# An antibody Fv against a bacterial ABM domain-containing protein

An arginine stands out from one helix of the target, a bacterial ABM domain-containing protein, offering both a charged tip and a long stem to pack against. Around it lie leucines, phenylalanines and polar side chains on helices and a loop.

Target sequence: MKWLEVIKLRSAGKDSPLLEELLLSIDKFNQRGLVEMKTFHHSALESDWSIHLHWESERPQQNGSSFGLRLAQAFKEFGLVDHSIWIEEEK

Starting Fv: VH: EVQLVQSGAEVKKPGESLNISCKASGYSFTFDFIAWVRQLPGKGLEWMGIILLTTSYTRYSPSFQGQVTISADKSISTAYLQWRSLKASDSAVYYCARDDLLDPERNLWGRGTLVTVSS VL: QSVLTQPPSVSGAPGQRVTISCAGSSSNNIGDNLVYWYQQLPGTAPKLLIYGNNDRPSGVPDRFSGSKSGTSASLAITGLQAEDEADYYCQSYGKNRPTTLVFGTGTKVTVL

Computed backbone of the complex, before any changes:
Amino acid sequence: MKWLEVIKLRSAGKDSPLLEELLLSIDKFNQRGLVEMKTFHHSALESDWSIHLHWESERPQQNGSSFGLRLAQAFKEFGLVDHSIWIEEEK
Amino acid sequence: EVQLVQSGAEVKKPGESLNISCKASGYSFTFDFIAWVRQLPGKGLEWMGIILLTTSYTRYSPSFQGQVTISADKSISTAYLQWRSLKASDSAVYYCARDDLLDPERNLWGRGTLVTVSS
Amino acid sequence: QSVLTQPPSVSGAPGQRVTISCAGSSSNNIGDNLVYWYQQLPGTAPKLLIYGNNDRPSGVPDRFSGSKSGTSASLAITGLQAEDEADYYCQSYGKNRPTTLVFGTGTKVTVL
């Protein structure tokens, strides 16, 4: 099935070299069932980021994929994290 | 192959300084944390702190802040744990571990460095 | 200071199931934080056994499993074998920033 995992970060310190290093490194991870990973910054709020993970797999029983849960954990060092799962509506 | 090679056992006296090392060999990812972990004789594991090798970003456990110094030389992929003045209570095994939250298959522990502080 | 609480020891006969609890505190509750488990065989360095609450690294048998519920986590070992006799530690994270790592008190597993 296709589903979207969204991890939003509101950074407490937007000039953190550590956060930039993390953001540059996440594209290097190869996960079974992960079709696409995109990182977005907010159009107006420099402290806000959104990471979209596009999955083709069984939906996990937890509130995120194994990789997504670890990524969200890593982001907690930098600020407030929101983690959600979205199911594509069929037309 | 990724390995963590720790410096050899040390026998020291109270008041002496010490620098022990942990060299990461092999390359896997650019986001490499090295954690230092103390194990007192017959006791459990205690997290001392972490360092990101690429930036030298460092975080200490509150129990160890000001007690030791964690540093790195990224040109040789080496992390250090340093004491200015050893105490007998510092006698322990000190482990380094690669703490890769995003790729835990790459988590790895050094063999440990035995530090003995006695008069 | 802040630690996760584990029983000092558990024991079982070969083939039995044992569980090891890992309980948080008000300052280091497990909550939304991930839980890891390490096995330390006598005289050796610890080895990662479970990550991300319930994931197994390659080479770890499926008789080892993790779970998490609220402020506690558990490691289960089914089909207990002599080589499972070791110390086991849970690990999670502190509630506050800057993020800190917190180990459990350790559990000795004895095979009868």

Numbering is sequential along each chain. Binder residues are marked VH or VL, and unmarked residues belong to the target. All structures and effects on binding were computed, not measured, and reflect how a predictive model judged the interface. Each trial was compared with the reference, the best design up to that point.

## 1. VL position 52

Glutamine in place of VL Gly52 was predicted to be severely damaging. The glycine had only grazed Gln62, whereas glutamine packed against and hydrogen-bonded to Ser66 and Arg70. However, VL Tyr51 lost Arg70 and VH Leu52 lost Leu18, suggesting that the added bulk disturbed the wider fit.

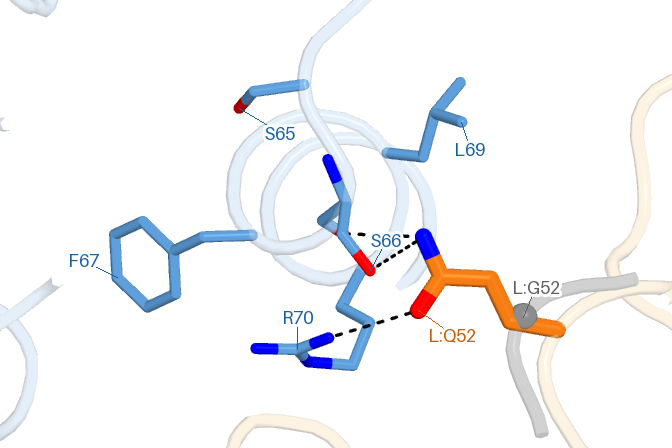
Glutamine in place of VL Gly52 near Ser66 and Arg70, with the old side chain gray, the new one orange and target residues blue. These views use one predicted model apiece and draw its polar contacts as dashes; some don't hold up in repeat predictions, and the text doesn't count them.

## 2. VH 29 and 103, VL 51 and 97

This trial put tyrosine in place of VH Phe29, asparagine in place of VH Asp103, threonine in place of VL Tyr51 and lysine in place of VL Arg97. Computed binding went down. VH 29 remained off the interface, while VH 103, VL 51 and VL 97 gave up their packing on Phe29, Arg70 and Glu77, respectively. Any of these losses could have contributed.

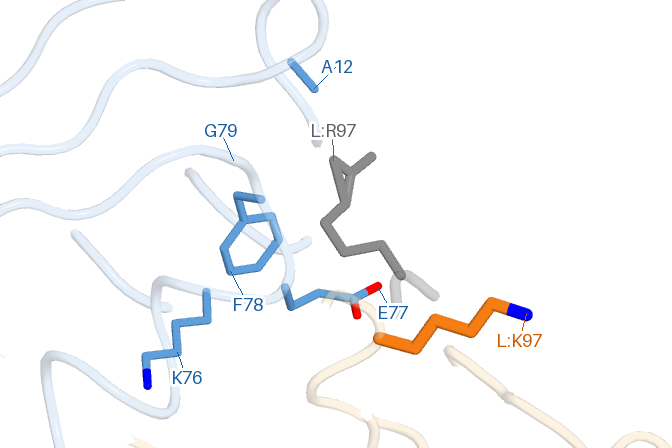
Lysine in place of VL Arg97, shown with Lys76, Glu77 and Phe78.

## 3. VH 29 and 104

Tyrosine in place of VH Phe29, with lysine in place of VH Pro104, was predicted to be damaging. The tyrosine made no lasting contact, and lysine packed on Arg70 as proline had. Charge repulsion or a looser CDR-H3 could be responsible, although neither swap was tested alone.

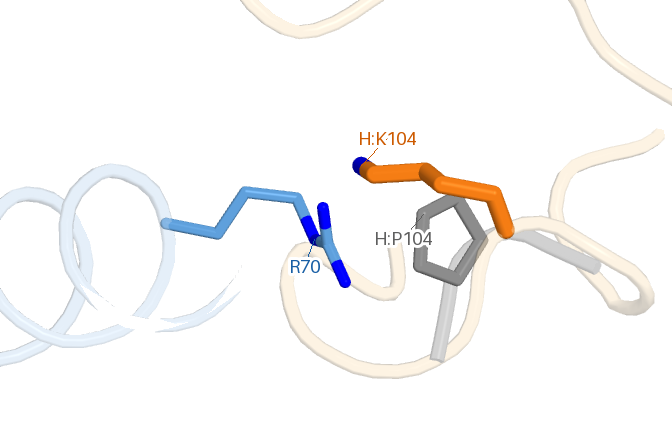
Lysine in place of VH Pro104 beside Arg70.

## 4. VH position 104

Tyrosine in place of VH Pro104 lowered computed binding. Packing on Arg70 persisted, but VH Leu102 lost Leu22 and VH Phe33 lost Leu18. Both replacements for proline reached Arg70, so its value may lie in shaping the loop.

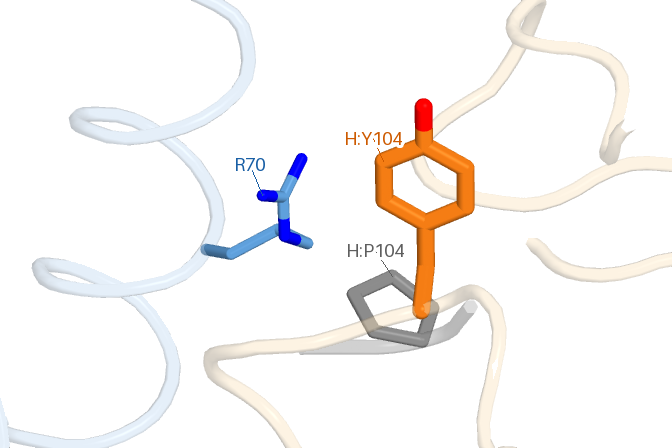
Tyrosine in place of VH Pro104 beside Arg70.

## 5. VH position 100

Asparagine in place of VH Asp100 was predicted to be advantageous and entered the reference. Aspartate had made no steady contact, and asparagine only brushed Phe29. Elsewhere, VH Thr30 settled against Ser25, Lys28 and Phe29, while VH Leu102 lost Leu71 and its backbone hydrogen bond to Arg70. Removing a charge near an aromatic surface may have helped.

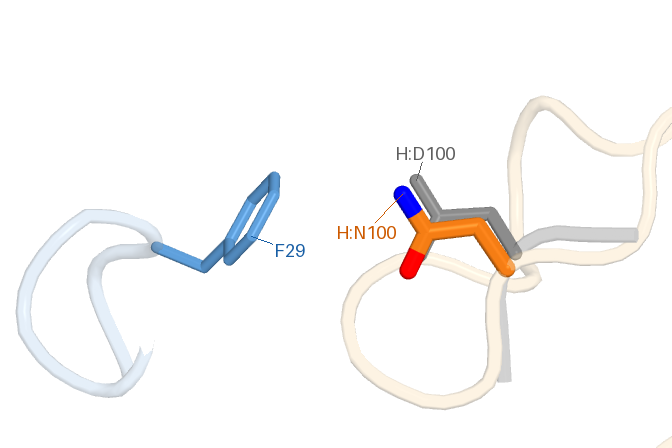
Asparagine in place of VH Asp100 near Phe29.

## 6. VH 54, VL 53, 55 and 96

With methionine in place of VH Thr54, glutamate in place of VL Asn53, glycine in place of VL Asp55 and aspartate in place of VL Asn96, computed binding fell sharply. Methionine traded a hydrogen bond to Glu21 for packing, and glycine gave up the bond to Ser66. Neither new acidic residue engaged the target. The lost polar contacts were plausible causes, but could not be separated.

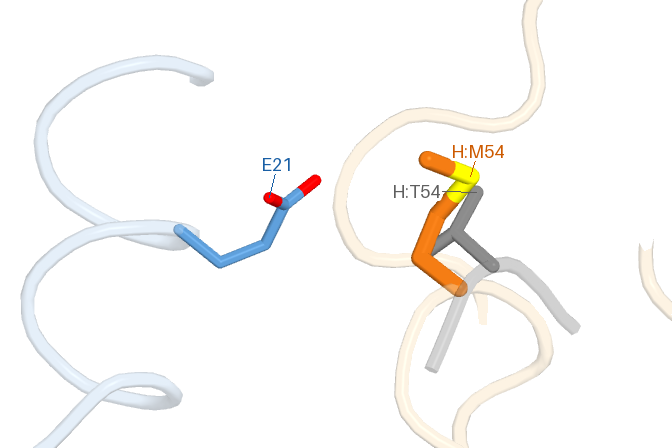
Methionine in place of VH Thr54 beside Glu21.

## 7. VH 31 and 101

Tyrosine in place of VH Phe31 and isoleucine in place of VH Leu101 raised computed binding, and both were carried forward. Tyrosine preserved the ring's packing on Leu18, Glu21 and Leu22. Isoleucine kept the contacts with Gln73 and Ala74 and the backbone bond to Arg70, and added packing on that arginine. Either conservative swap may have refined the fit.

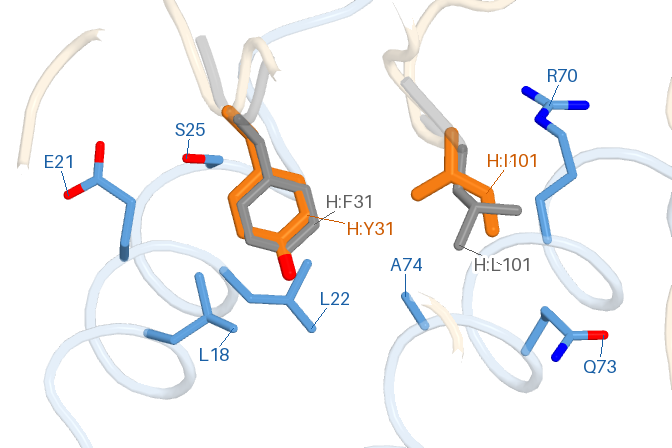
Tyrosine in place of VH Phe31 and isoleucine in place of VH Leu101, with Leu18, Glu21, Leu22, Arg70, Gln73 and Ala74.

## 8. VH position 57

Phenylalanine in place of VH Tyr57 was predicted to be tolerated, leaving the reference unchanged. Both rings packed on Leu18, so the hydroxyl appeared dispensable.

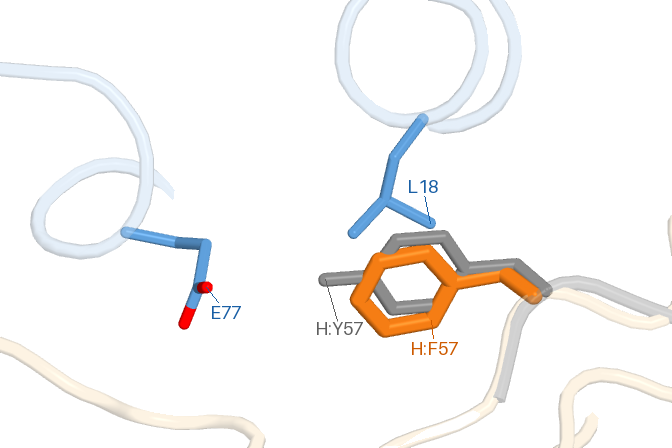
Phenylalanine in place of VH Tyr57, shown with Leu18 and Glu77.

## 9. VH 52, 57 and 99, VL 54

This trial combined tyrosine in place of VH Leu52, phenylalanine in place of VH Tyr57, isoleucine in place of VH Asp99 and lysine in place of VL Asn54. Computed binding went up, and all four swaps joined the reference.

Leucine had scarcely reached Leu18 and Glu21, whereas tyrosine packed on both and hydrogen-bonded to Glu21, suiting a patch where nonpolar and acidic groups meet. VH Phe57 stayed on Leu18, VH Ile99 made no steady contact, and VL Lys54 only skimmed Ser66. Meanwhile, VH Thr54 lost its Glu21 bond and VH Ile101 lost Arg70. The tyrosine offered the clearest explanation, though its effect was not isolated.

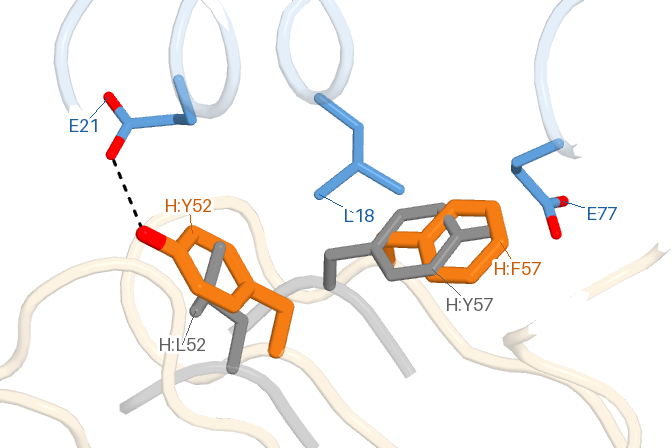
Tyrosine in place of VH Leu52 and phenylalanine in place of VH Tyr57, with Leu18, Glu21 and Glu77.

## 10. VH 54, VL 95

Serine in place of VH Thr54 and aspartate in place of VL Lys95 left computed binding about level, and neither was kept. Serine, like threonine, made only glancing contact with Glu21. The charge reversal lay at a position with no steady target contact.

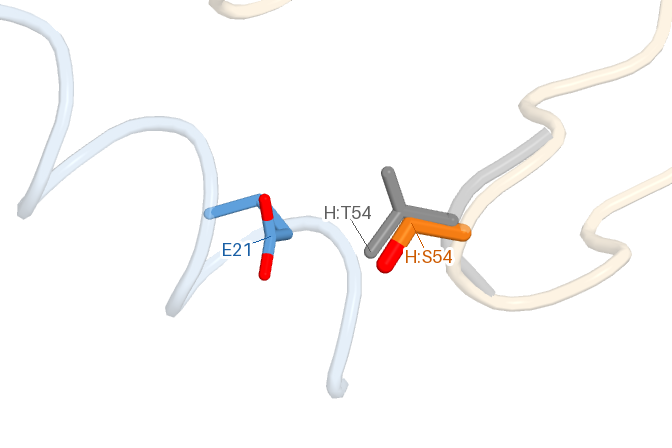
Serine in place of VH Thr54 near Glu21.

## 11. VH 30 and 31, VL 34 and 55

Serine in place of VH Thr30, alanine in place of VH Tyr31, phenylalanine in place of VL Leu34 and arginine in place of VL Asp55 were together predicted to be severely damaging. No reliable binding arrangement emerged, so new contacts could not be assessed. The swaps trimmed the CDR-H1 side chains covering Leu18, Leu22 and Phe29, enlarged the residue against Leu69, Arg70 and Gln73, and replaced the partner of Ser66.

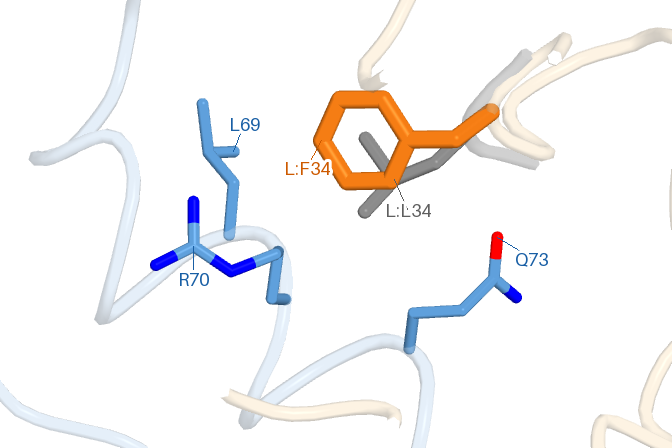
Phenylalanine in place of VL Leu34, shown with Leu69, Arg70 and Gln73.

## 12. VH 33, VL 51

Computed binding went down with leucine in place of both VH Phe33 and VL Tyr51. VH 33 no longer reached Leu18, VL 51 retained only marginal contact with Arg70, and VH Tyr52 lost Glu21. Leucine probably lacked the reach and flat face of a ring at one or both positions.

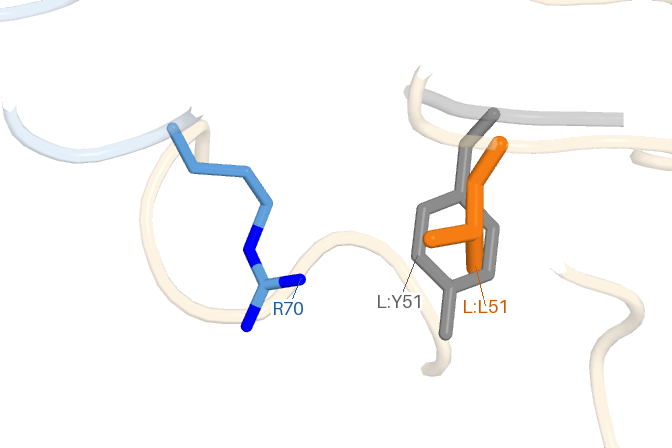
Leucine in place of VL Tyr51 near Arg70.

## 13. VH 52, 57 and 100, VL 97

Alanine in place of VH Tyr52, asparagine in place of VH Phe57, leucine in place of VH Asn100 and serine in place of VL Arg97 were predicted to be damaging as a set. Alanine lost Glu21 and nearly lost Leu18, which asparagine still contacted. Leucine found no steady partner, while serine gained a hydrogen bond to Glu77. VH Thr30 lost its packing and VH Tyr31 reached Ala74 and Phe78, suggesting that the heavy chain had shifted.

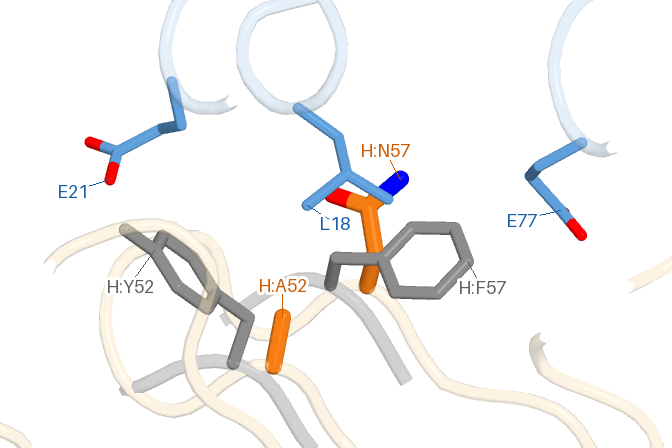
Alanine in place of VH Tyr52 and asparagine in place of VH Phe57, with Leu18, Glu21 and Glu77.

## 14. VL position 32

Serine in place of VL Asp32 was predicted to be neutral and was not adopted. Aspartate had lightly touched Gln73 and Lys76. Serine formed a backbone hydrogen bond to Lys76, an interaction that needs no particular side chain.

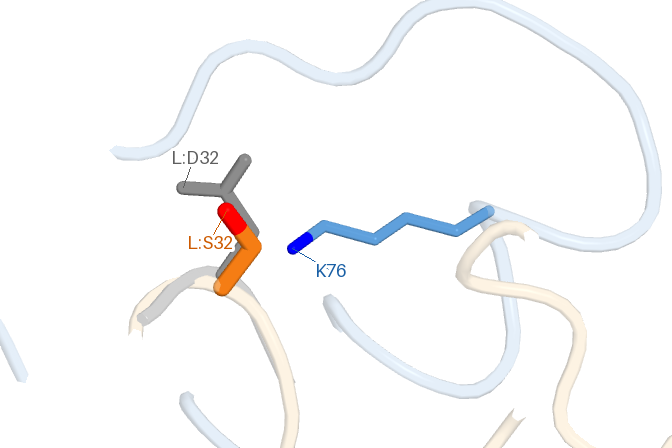
Serine in place of VL Asp32 near Lys76.

## 15. VL position 33

Valine in place of VL Asn33 was tolerated in the prediction, and the reference stood. The hydrogen bond and most packing with Gln73 disappeared, as did the contact of VL Tyr51 with Arg70. The contacts did not explain why this cost so little.

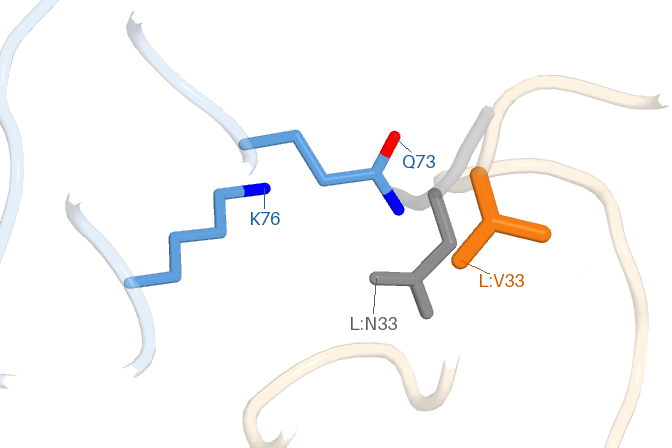
Valine in place of VL Asn33, shown with Gln73 and Lys76.

## 16. VH position 54

Proline in place of VH Thr54 made little difference to computed binding and was not retained. Both residues merely brushed Glu21, consistent with a permissive position once VH Tyr52 supplied the hydrogen bond.

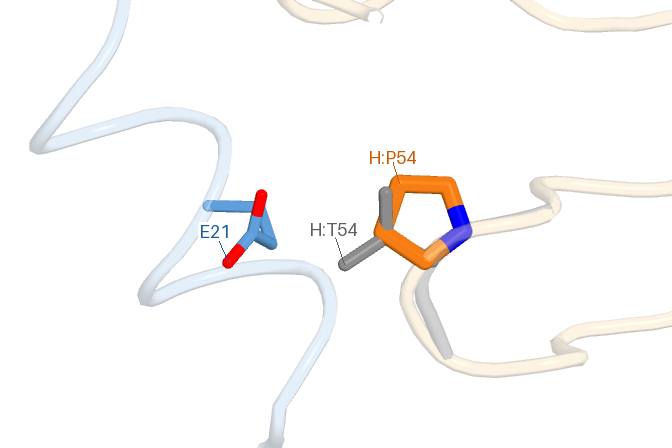
Proline in place of VH Thr54 near Glu21.

## The final design and what the target favors

The best design came from trial 9 and was predicted to bind far better than the start, with a confidently modelled interface. It carried VH Tyr31, Tyr52, Phe57, Ile99, Asn100 and Ile101, and VL Lys54.

Final Fv: VH: EVQLVQSGAEVKKPGESLNISCKASGYSFTYDFIAWVRQLPGKGLEWMGIIYLTTSFTRYSPSFQGQVTISADKSISTAYLQWRSLKASDSAVYYCARINILDPERNLWGRGTLVTVSS VL: QSVLTQPPSVSGAPGQRVTISCAGSSSNNIGDNLVYWYQQLPGTAPKLLIYGNKDRPSGVPDRFSGSKSGTSASLAITGLQAEDEADYYCQSYGKNRPTTLVFGTGTKVTVL

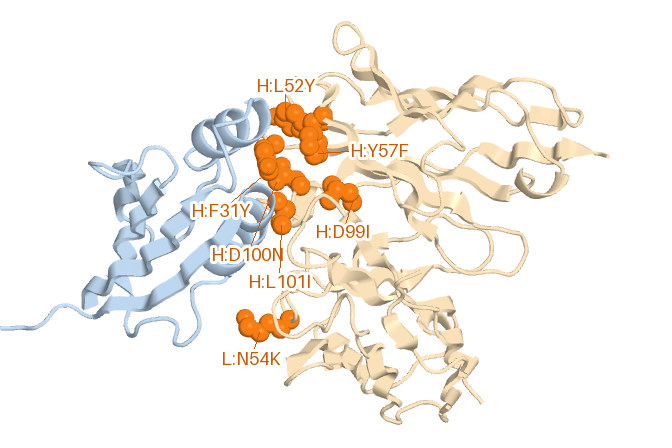
The final complex, with the target pale blue, the binder pale orange and side chains that differ from the start as orange spheres.

The predictions favored aromatic rings around Leu18 at VH 31, 33, 52 and 57, with the tyrosine at VH 52 also bonding to Glu21. Neutral asparagine was preferred to aspartate at VH 100. Nonpolar CDR-H3 side chains covered the neighboring surface, with VH Ile101 on Gln73 and Ala74 and VH Leu102 on Leu22, Phe29 and Leu71.

Arg70 was flanked by VH Pro104, VL Leu34 and VL Tyr51. Polar partners completed the modelled interface, with VH Arg59 forming a salt bridge to Glu77, VL Thr99 hydrogen-bonding to the same residue, and VL Asp55 bonding to Ser66. VH 54 and VL 32 and 33 allowed some variation.

The predictions argued against glutamine at VL Gly52, against replacing VH Pro104 and, on the weaker evidence of combined swaps, against shrinking the interface aromatics or removing VL Asp55. They gave little reason to add a local contact at the expense of packing elsewhere.